Side-chain recognition between a minibinder and a DUF1987 domain

The surface covered by the binder was built mostly from loops, with some adjoining stretches of helix. It presented exposed aromatic rings, small polar side chains at the start of a helix, several arginines and a cluster of acidic residues. It belonged to a DUF1987 domain-containing protein from a Bacteroidota bacterium, and its partner was a minibinder of 93 residues.

Target sequence: MDIYHTEPSRHKPGFLLDPFKPCVRFYGNSFPEDAVSFFLPVIQWLKTFYEQCDIHLKKGNSLDVEFRLSYMNTSSQRAFLEIFSILKQIQQKGLTVAIRWYYEKGDSRMLECGQELSSIAGVEMQFYEEEE

Starting binder sequence: GIKKYRVILTFLGKEYEMDIEVDENGKIVKKTRDPDGIEMGVKTDDSKAIFYAYFPNGKLLVYDIEKKEFDPFMPKRARKFVKKYVKVKAIKQ

Co-folded model of the target and the binder:
Amino acid sequence: MDIYHTEPSRHKPGFLLDPFKPCVRFYGNSFPEDAVSFFLPVIQWLKTFYEQCDIHLKKGNSLDVEFRLSYMNTSSQRAFLEIFSILKQIQQKGLTVAIRWYYEKGDSRMLECGQELSSIAGVEMQFYEEEE
Amino acid sequence: GIKKYRVILTFLGKEYEMDIEVDENGKIVKKTRDPDGIEMGVKTDDSKAIFYAYFPNGKLLVYDIEKKEFDPFMPKRARKFVKKYVKVKAIKQ
């Protein structure tokens, strides 16, 4: 597996998928025209990570997951729900998965979205309020 | 088919009239040229049509065309900026 990195654009989030640390990070605004096609490589990377994560189990590594999103549309939210489903499967394989959800102060909708994803997928996460 | 939208954006007292056409997959196939410093368009998502605008200061406006209101996921700081300086009228044709 290789590092997969994409810079954010005005309509699409940036992400970093690192199989060595390991970590998964998302940031920016997410309202792509075709969320299924945009997120497919991310989902495929995560499925491969699930299949190959035994090396991290042997080393006692944990997967570090971070969300720093400023906006997301409905189709992106469904894609993130599928991503959380895969993270749950990784967790069920025995790997510690530490999920951090950042939201701007006063952004109750972003906080609520993270809480809903956590509840639906059955995955615990930590919520961090940012001042800006 | 092709979905057609007309948007009137008022920013700092100036009106910008935009005609925007999107295909059945939500891709913009035709639109009025963006005014300098403001990128705008329409995106469809799950039958929901939003008007979006990026302003010169990087703020993102998101407006629900059907509900005629700003998207609740729009960041609080963008809402403050938008409420102070921006008005939107958008219709599906």

In the starting complex, the binder's fourth, fifth and sixth strands lay against target residues R10, H11, N29, F31 and Y71, with one end of the fourth strand reaching N73 to S75. A loop and the first helix of the binder extended the interface to target residues including E104, G106, R109 and E132. Each mutant was made from the best design so far and judged against it. All structures and effects were computed rather than measured, by predicting each complex and comparing the interfaces.

1. Y54P, in the binder's fifth strand, was predicted to bind more weakly. The tyrosine had rested on target R10 and formed hydrogen bonds to the R10 backbone and to N29, whereas the proline mutant could not be placed reliably on the target. Proline has no aromatic ring and no backbone NH to pair with a neighbouring strand, so both the interface and the sheet may have suffered. The starting design was retained.

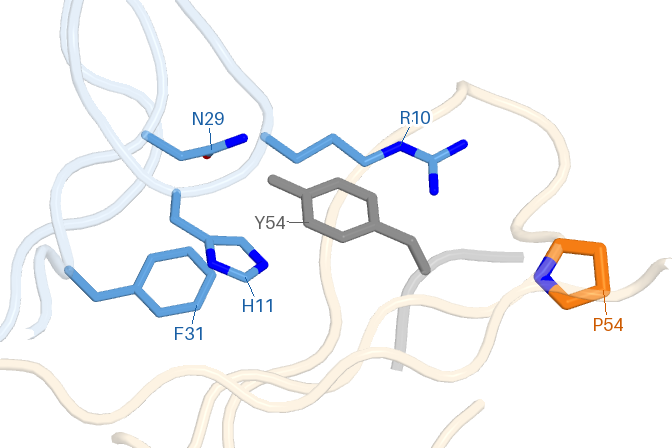
Y54P laid onto the earlier design's pose near target R10, H11, N29 and F31, with the old side chain in gray, the new one in orange and target residues in blue. Dashes in these pictures mark polar contacts in a single prediction; the text counts only contacts that most of the models share.

2. Y54F was predicted to bind more tightly and became the best design so far. The hydrogen bonds from this position disappeared, as did a contact between binder L60 and target N29, but the ring stayed on target R10 and now met F31 as well. Nonpolar packing seemed to be worth more here than the bonds of the hydroxyl, perhaps because a polar group must give up water to enter an interface.

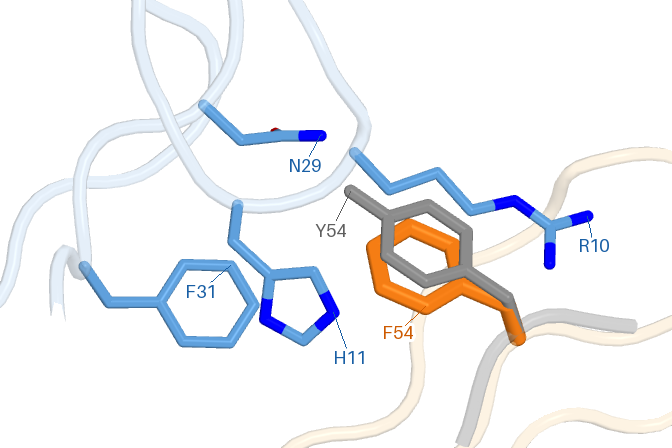
Y54F with target residues R10, H11, N29 and F31.

3. V62Y, in the sixth strand, made predicted binding far worse and was discarded. The valine had sat against target Y71, and with tyrosine in its place no dependable arrangement of the complex emerged. A likely reading is that the space between the binder's sheet and the target suited a compact side chain and could not take a large ring.

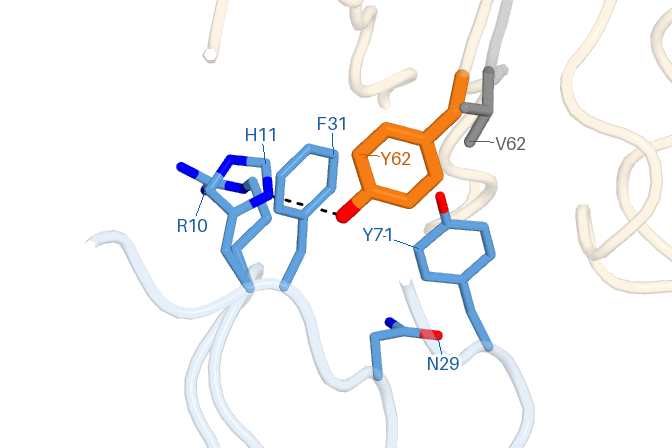
V62Y shown with target Y71, F31 and nearby residues.

4. The fifth-strand mutant Y52R was predicted to bind much more weakly and was not kept. Y52 had lain against the rings of target H11 and F31, while the binding mode of the mutant was uncertain. A flexible, charged arginine was probably a poor replacement for a flat ring on this aromatic patch.

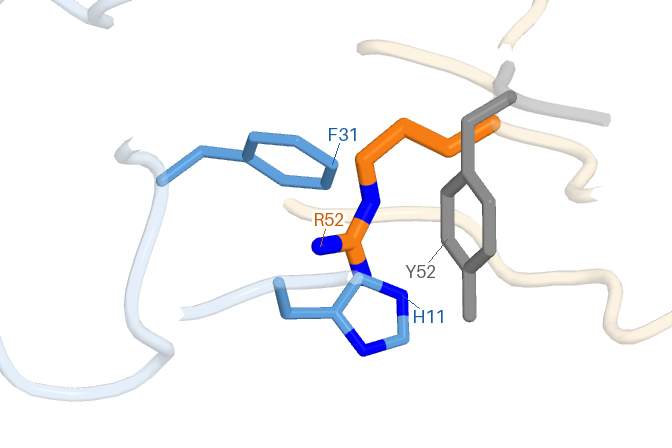
Y52R beside target H11 and F31.

5. With R77Y, in the first helix, the binder was predicted to bind worse, so arginine stayed. In the best design so far, R77 lay along target E104 and E132. The mutant had no trustworthy placement to compare, but removing a positive charge beside these glutamates plausibly cost some electrostatic attraction.

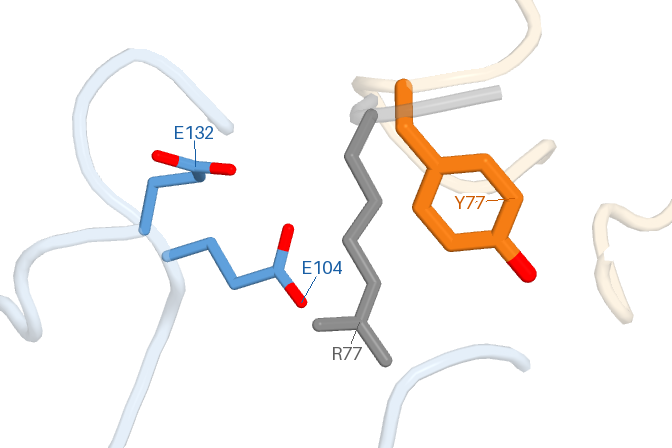
R77Y beside target E104 and E132.

6. F54S was predicted to bind far more weakly, and phenylalanine was retained. The substitution removed the ring that had covered target R10 and F31 and left the complex poorly defined. Serine is small and polar, and presumably could not supply the packing surface that tyrosine and phenylalanine had both offered.

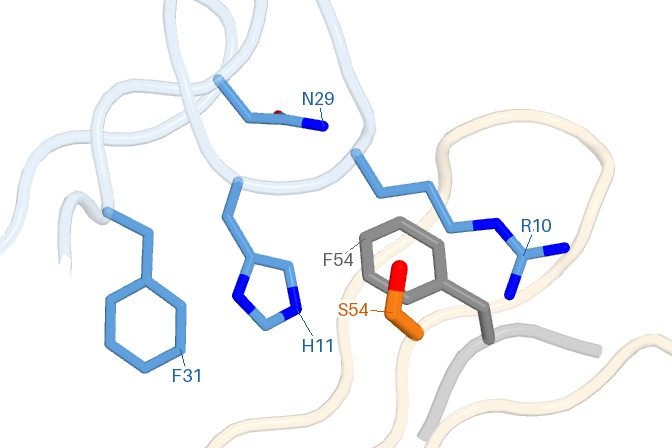
F54S among target R10, H11, N29 and F31.

7. L9E, in the first strand, brought a large loss of predicted binding and was dropped. L9 had made no consistent contact with the target, and the mutant could not be positioned with confidence, so the contacts did not explain the result. One possibility is that the leucine supported the binder's own fold, which a charged residue could have disturbed.

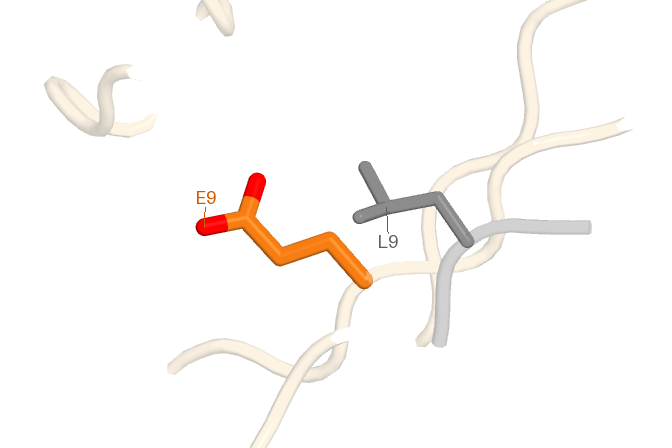
L9E laid onto the earlier design's pose, with no target residue close enough to be drawn.

8. D45Q, in the fourth strand, was predicted to bind worse and was set aside. The aspartate had fitted against target N73 and S75, hydrogen bonding to the backbone of T74 and S75 and to the S75 side chain. The glutamine mutant gave no convincing complex. T74 and S75 lie at the start of a helix, where free backbone NH groups favor a negative partner, and the longer, neutral glutamine probably matched them less well.

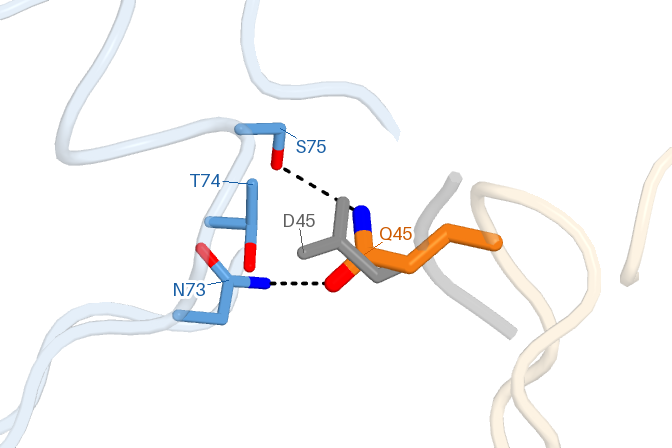
D45Q next to target N73, T74 and S75.

9. Weaker binding was predicted for P75D, in the loop just before the binder's first helix, and the proline was kept. It had only grazed target S70, and the mutant's position on the target was unresolved. So light a contact hardly accounted for the loss. Proline may have held the loop in shape, or the new carboxylate may have been repelled by target E104 and D107.

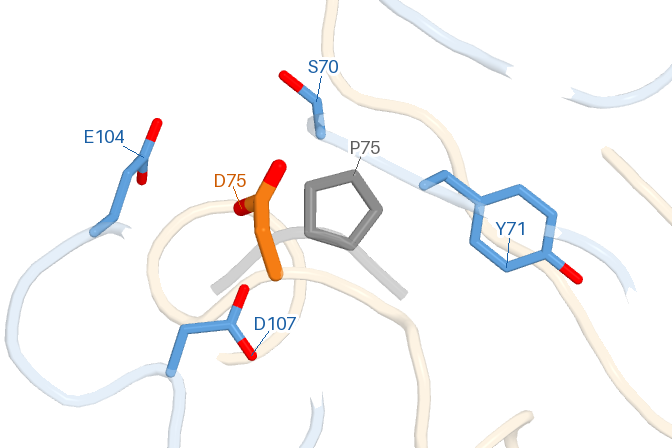
P75D with target S70, Y71, E104 and D107.

10. Y52N was predicted to bind far worse and was rejected. As with arginine, the ring that had met target H11 and F31 was gone and no reliable binding mode remained. Since a long charged residue and a short neutral one both fared badly, the missing aromatic surface was the simplest common explanation.

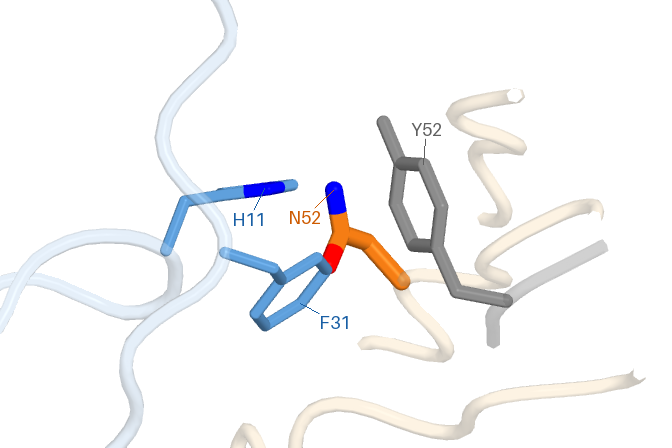
Y52N laid onto the earlier design's pose beside target H11 and F31.

11. K76N, at the start of the first helix, was predicted to bind better and was carried forward with Y54F. The lysine had simply leaned on target G106. Asparagine kept that contact and formed hydrogen bonds to the target's K105 backbone and to E132, while its own backbone bonded to target D107. The short amide apparently fitted this loop more closely, even though the acidic surroundings might have seemed to call for lysine.

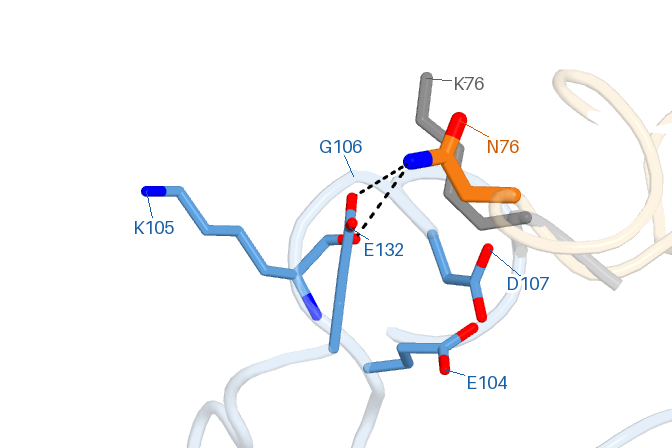
K76N with target E104, K105, G106, D107 and E132.

12. F54Q was predicted to bind much more weakly, leaving the best design so far unchanged. The packing of phenylalanine on target R10 and F31 gave way to an ill-defined complex. Glutamine has more reach than serine but was no rescue, which suggested that the site needed a broad aromatic face and that length alone would not serve.

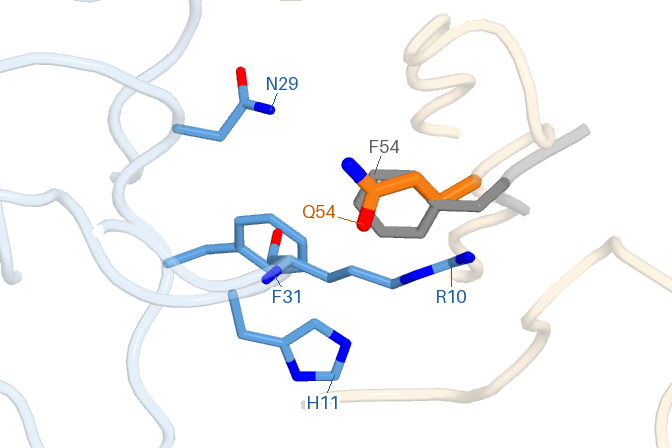
F54Q among target R10, H11, N29 and F31.

13. Tighter binding was predicted for D46I, in the loop after the fourth strand, and it joined Y54F/K76N in the best design so far. The aspartate had touched target T74 and formed a salt bridge with R78. Isoleucine gave up the charge pair and packed against T74, S75 and R78. An exposed salt bridge competes with water and often contributes little, so covering the carbon atoms of these side chains may have been the better exchange.

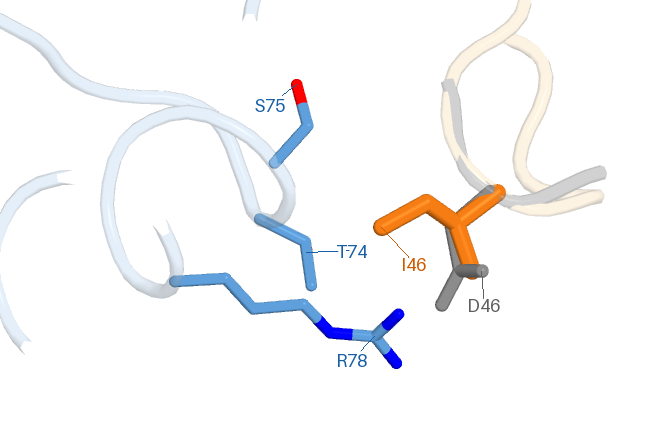
D46I beside target T74, S75 and R78.

14. V62Y, now made in the Y54F/K76N/D46I background, was again predicted to bind far worse. Valine had still been in contact with target Y71, and the mutant once more lacked a credible placement. The gains elsewhere had evidently not relieved the presumed crowding, and V62 remained.

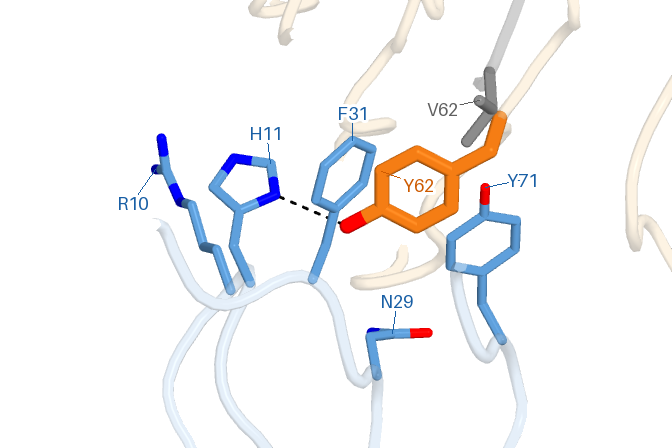
V62Y with target R10, H11, N29, F31 and Y71.

15. D45Q, repeated in the same background, was predicted to bind far more weakly, a larger setback than before. The aspartate had kept its hydrogen bonds to target T74 and S75 and its contact with N73, whereas the glutamine mutant could not be placed securely. D45 was retained. Its contrast with position 46 suggested that adjacent aspartates could differ greatly in value, with the one bonded to the target's backbone being harder to replace.

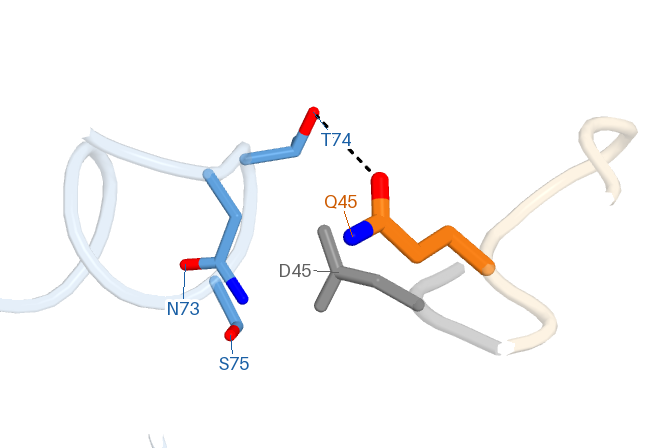
D45Q shown against target N73, T74 and S75.

16. K43F, in the fourth strand, was predicted to bind worse and was not adopted. The lysine had run along target H11, F31 and E33, hydrogen bonding to H11 and to the F31 backbone. Phenylalanine packed against F31 and Y71 but could form neither bond. Elsewhere, binder D45 gained hydrogen bonds to target N73 and T74, and binder R77 lost its packing on target E104. Lysine probably suited the site because it combined a hydrocarbon stem with a tip that donates hydrogen bonds.

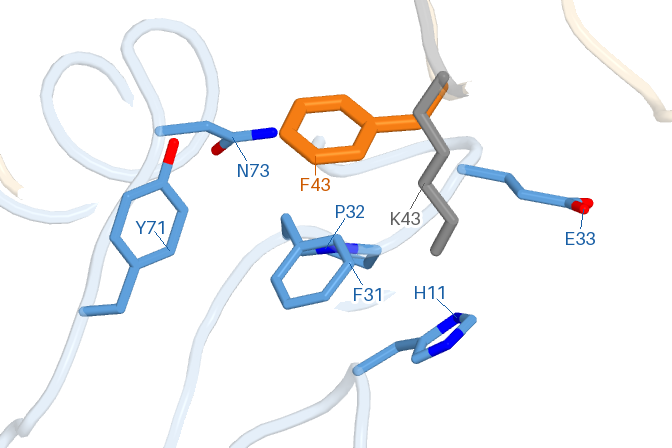
K43F with target H11, F31, E33, Y71 and their neighbours.

17. The first-helix mutant K80R was predicted to bind more tightly and became the best design so far. Lysine and arginine each formed a salt bridge with target E132, so the contacts alone did not reveal the source of the gain. The broad guanidinium group of arginine may have engaged the carboxylate with better reach or geometry.

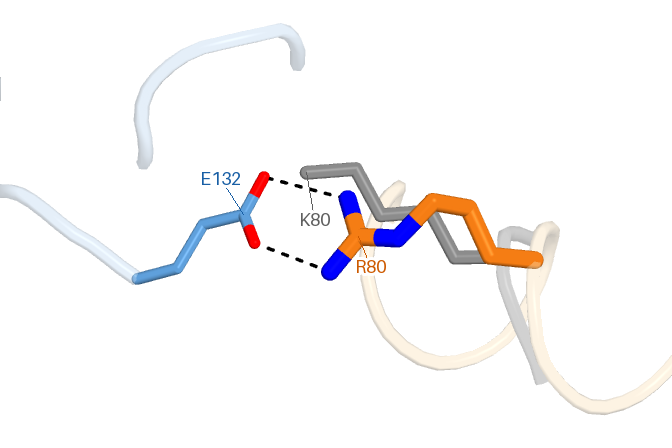
K80R beside target E132.

18. K43F, made this time with K80R in place, was predicted to bind far worse, and lysine was kept. Hydrogen bonds to target H11 and the F31 backbone were again lost, along with packing on H11, leaving the ring against F31 and Y71. Binder D45 gained contact with target T74 but lost its packing on S75, and binder R77 formed a hydrogen bond to the backbone of target E131. In neither background did such adjustments appear to make up for the lysine's polar contacts.

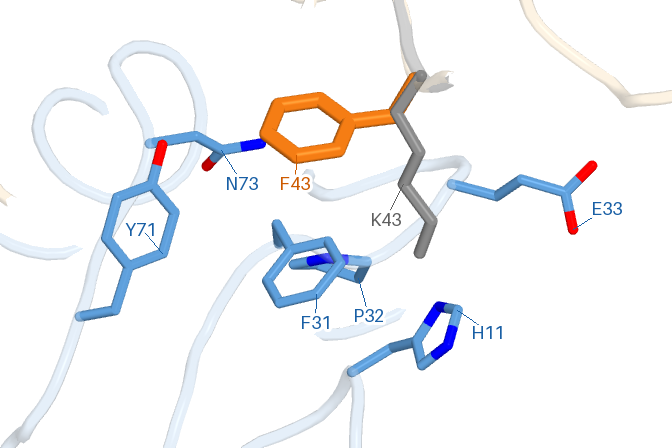
K43F among target H11, F31, P32, E33, Y71 and N73.

The best design overall was Y54F/K76N/D46I/K80R. It was predicted to bind far better than the starting design, and its interface was modelled with confidence.

Final binder sequence: GIKKYRVILTFLGKEYEMDIEVDENGKIVKKTRDPDGIEMGVKTDISKAIFYAFFPNGKLLVYDIEKKEFDPFMPNRARRFVKKYVKVKAIKQ

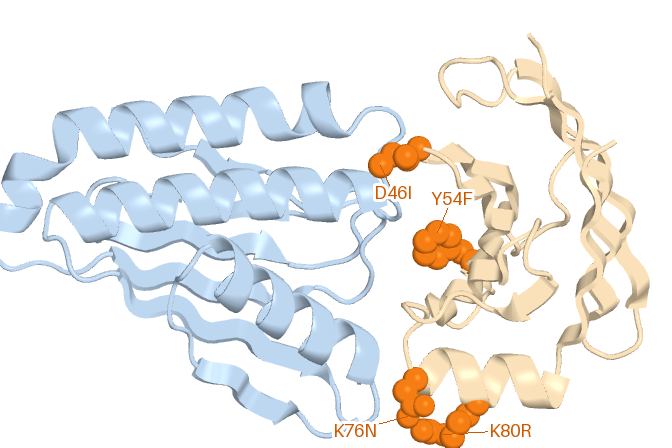
The whole final complex, with the target in pale blue, the binder in pale orange and the side chains that differ from the start as orange spheres.

Taken together, the predictions favored a binder that covered target R10, H11, F31 and Y71 with closely fitted side chains: an aromatic ring at binder position 52, phenylalanine in preference to tyrosine at 54, and a compact nonpolar residue such as valine at 62. Around this patch they favored polar groups that reached the target's backbone, namely lysine at 43, aspartate at 45 and asparagine at 76, although of the hydrogen bonds from N76 only the one from its own backbone to target D107 persisted in the final model. Isoleucine was preferred at 46, against target T74, S75 and R78, and arginine at 77 and 80, facing the acidic patch of E104 and E132. Binder E39, paired with target R10, and binder F73, lodged among target Y71, R109, M110 and C113, also formed part of the interface but were never varied.

The predictions disfavored polar or charged replacements for the rings at 52 and 54, proline at 54, a bulky ring at 62, aromatic residues in place of K43 or R77, and glutamine in place of D45. They also argued against acidic residues at L9 and P75, binder positions that mattered despite having little or no contact with the target.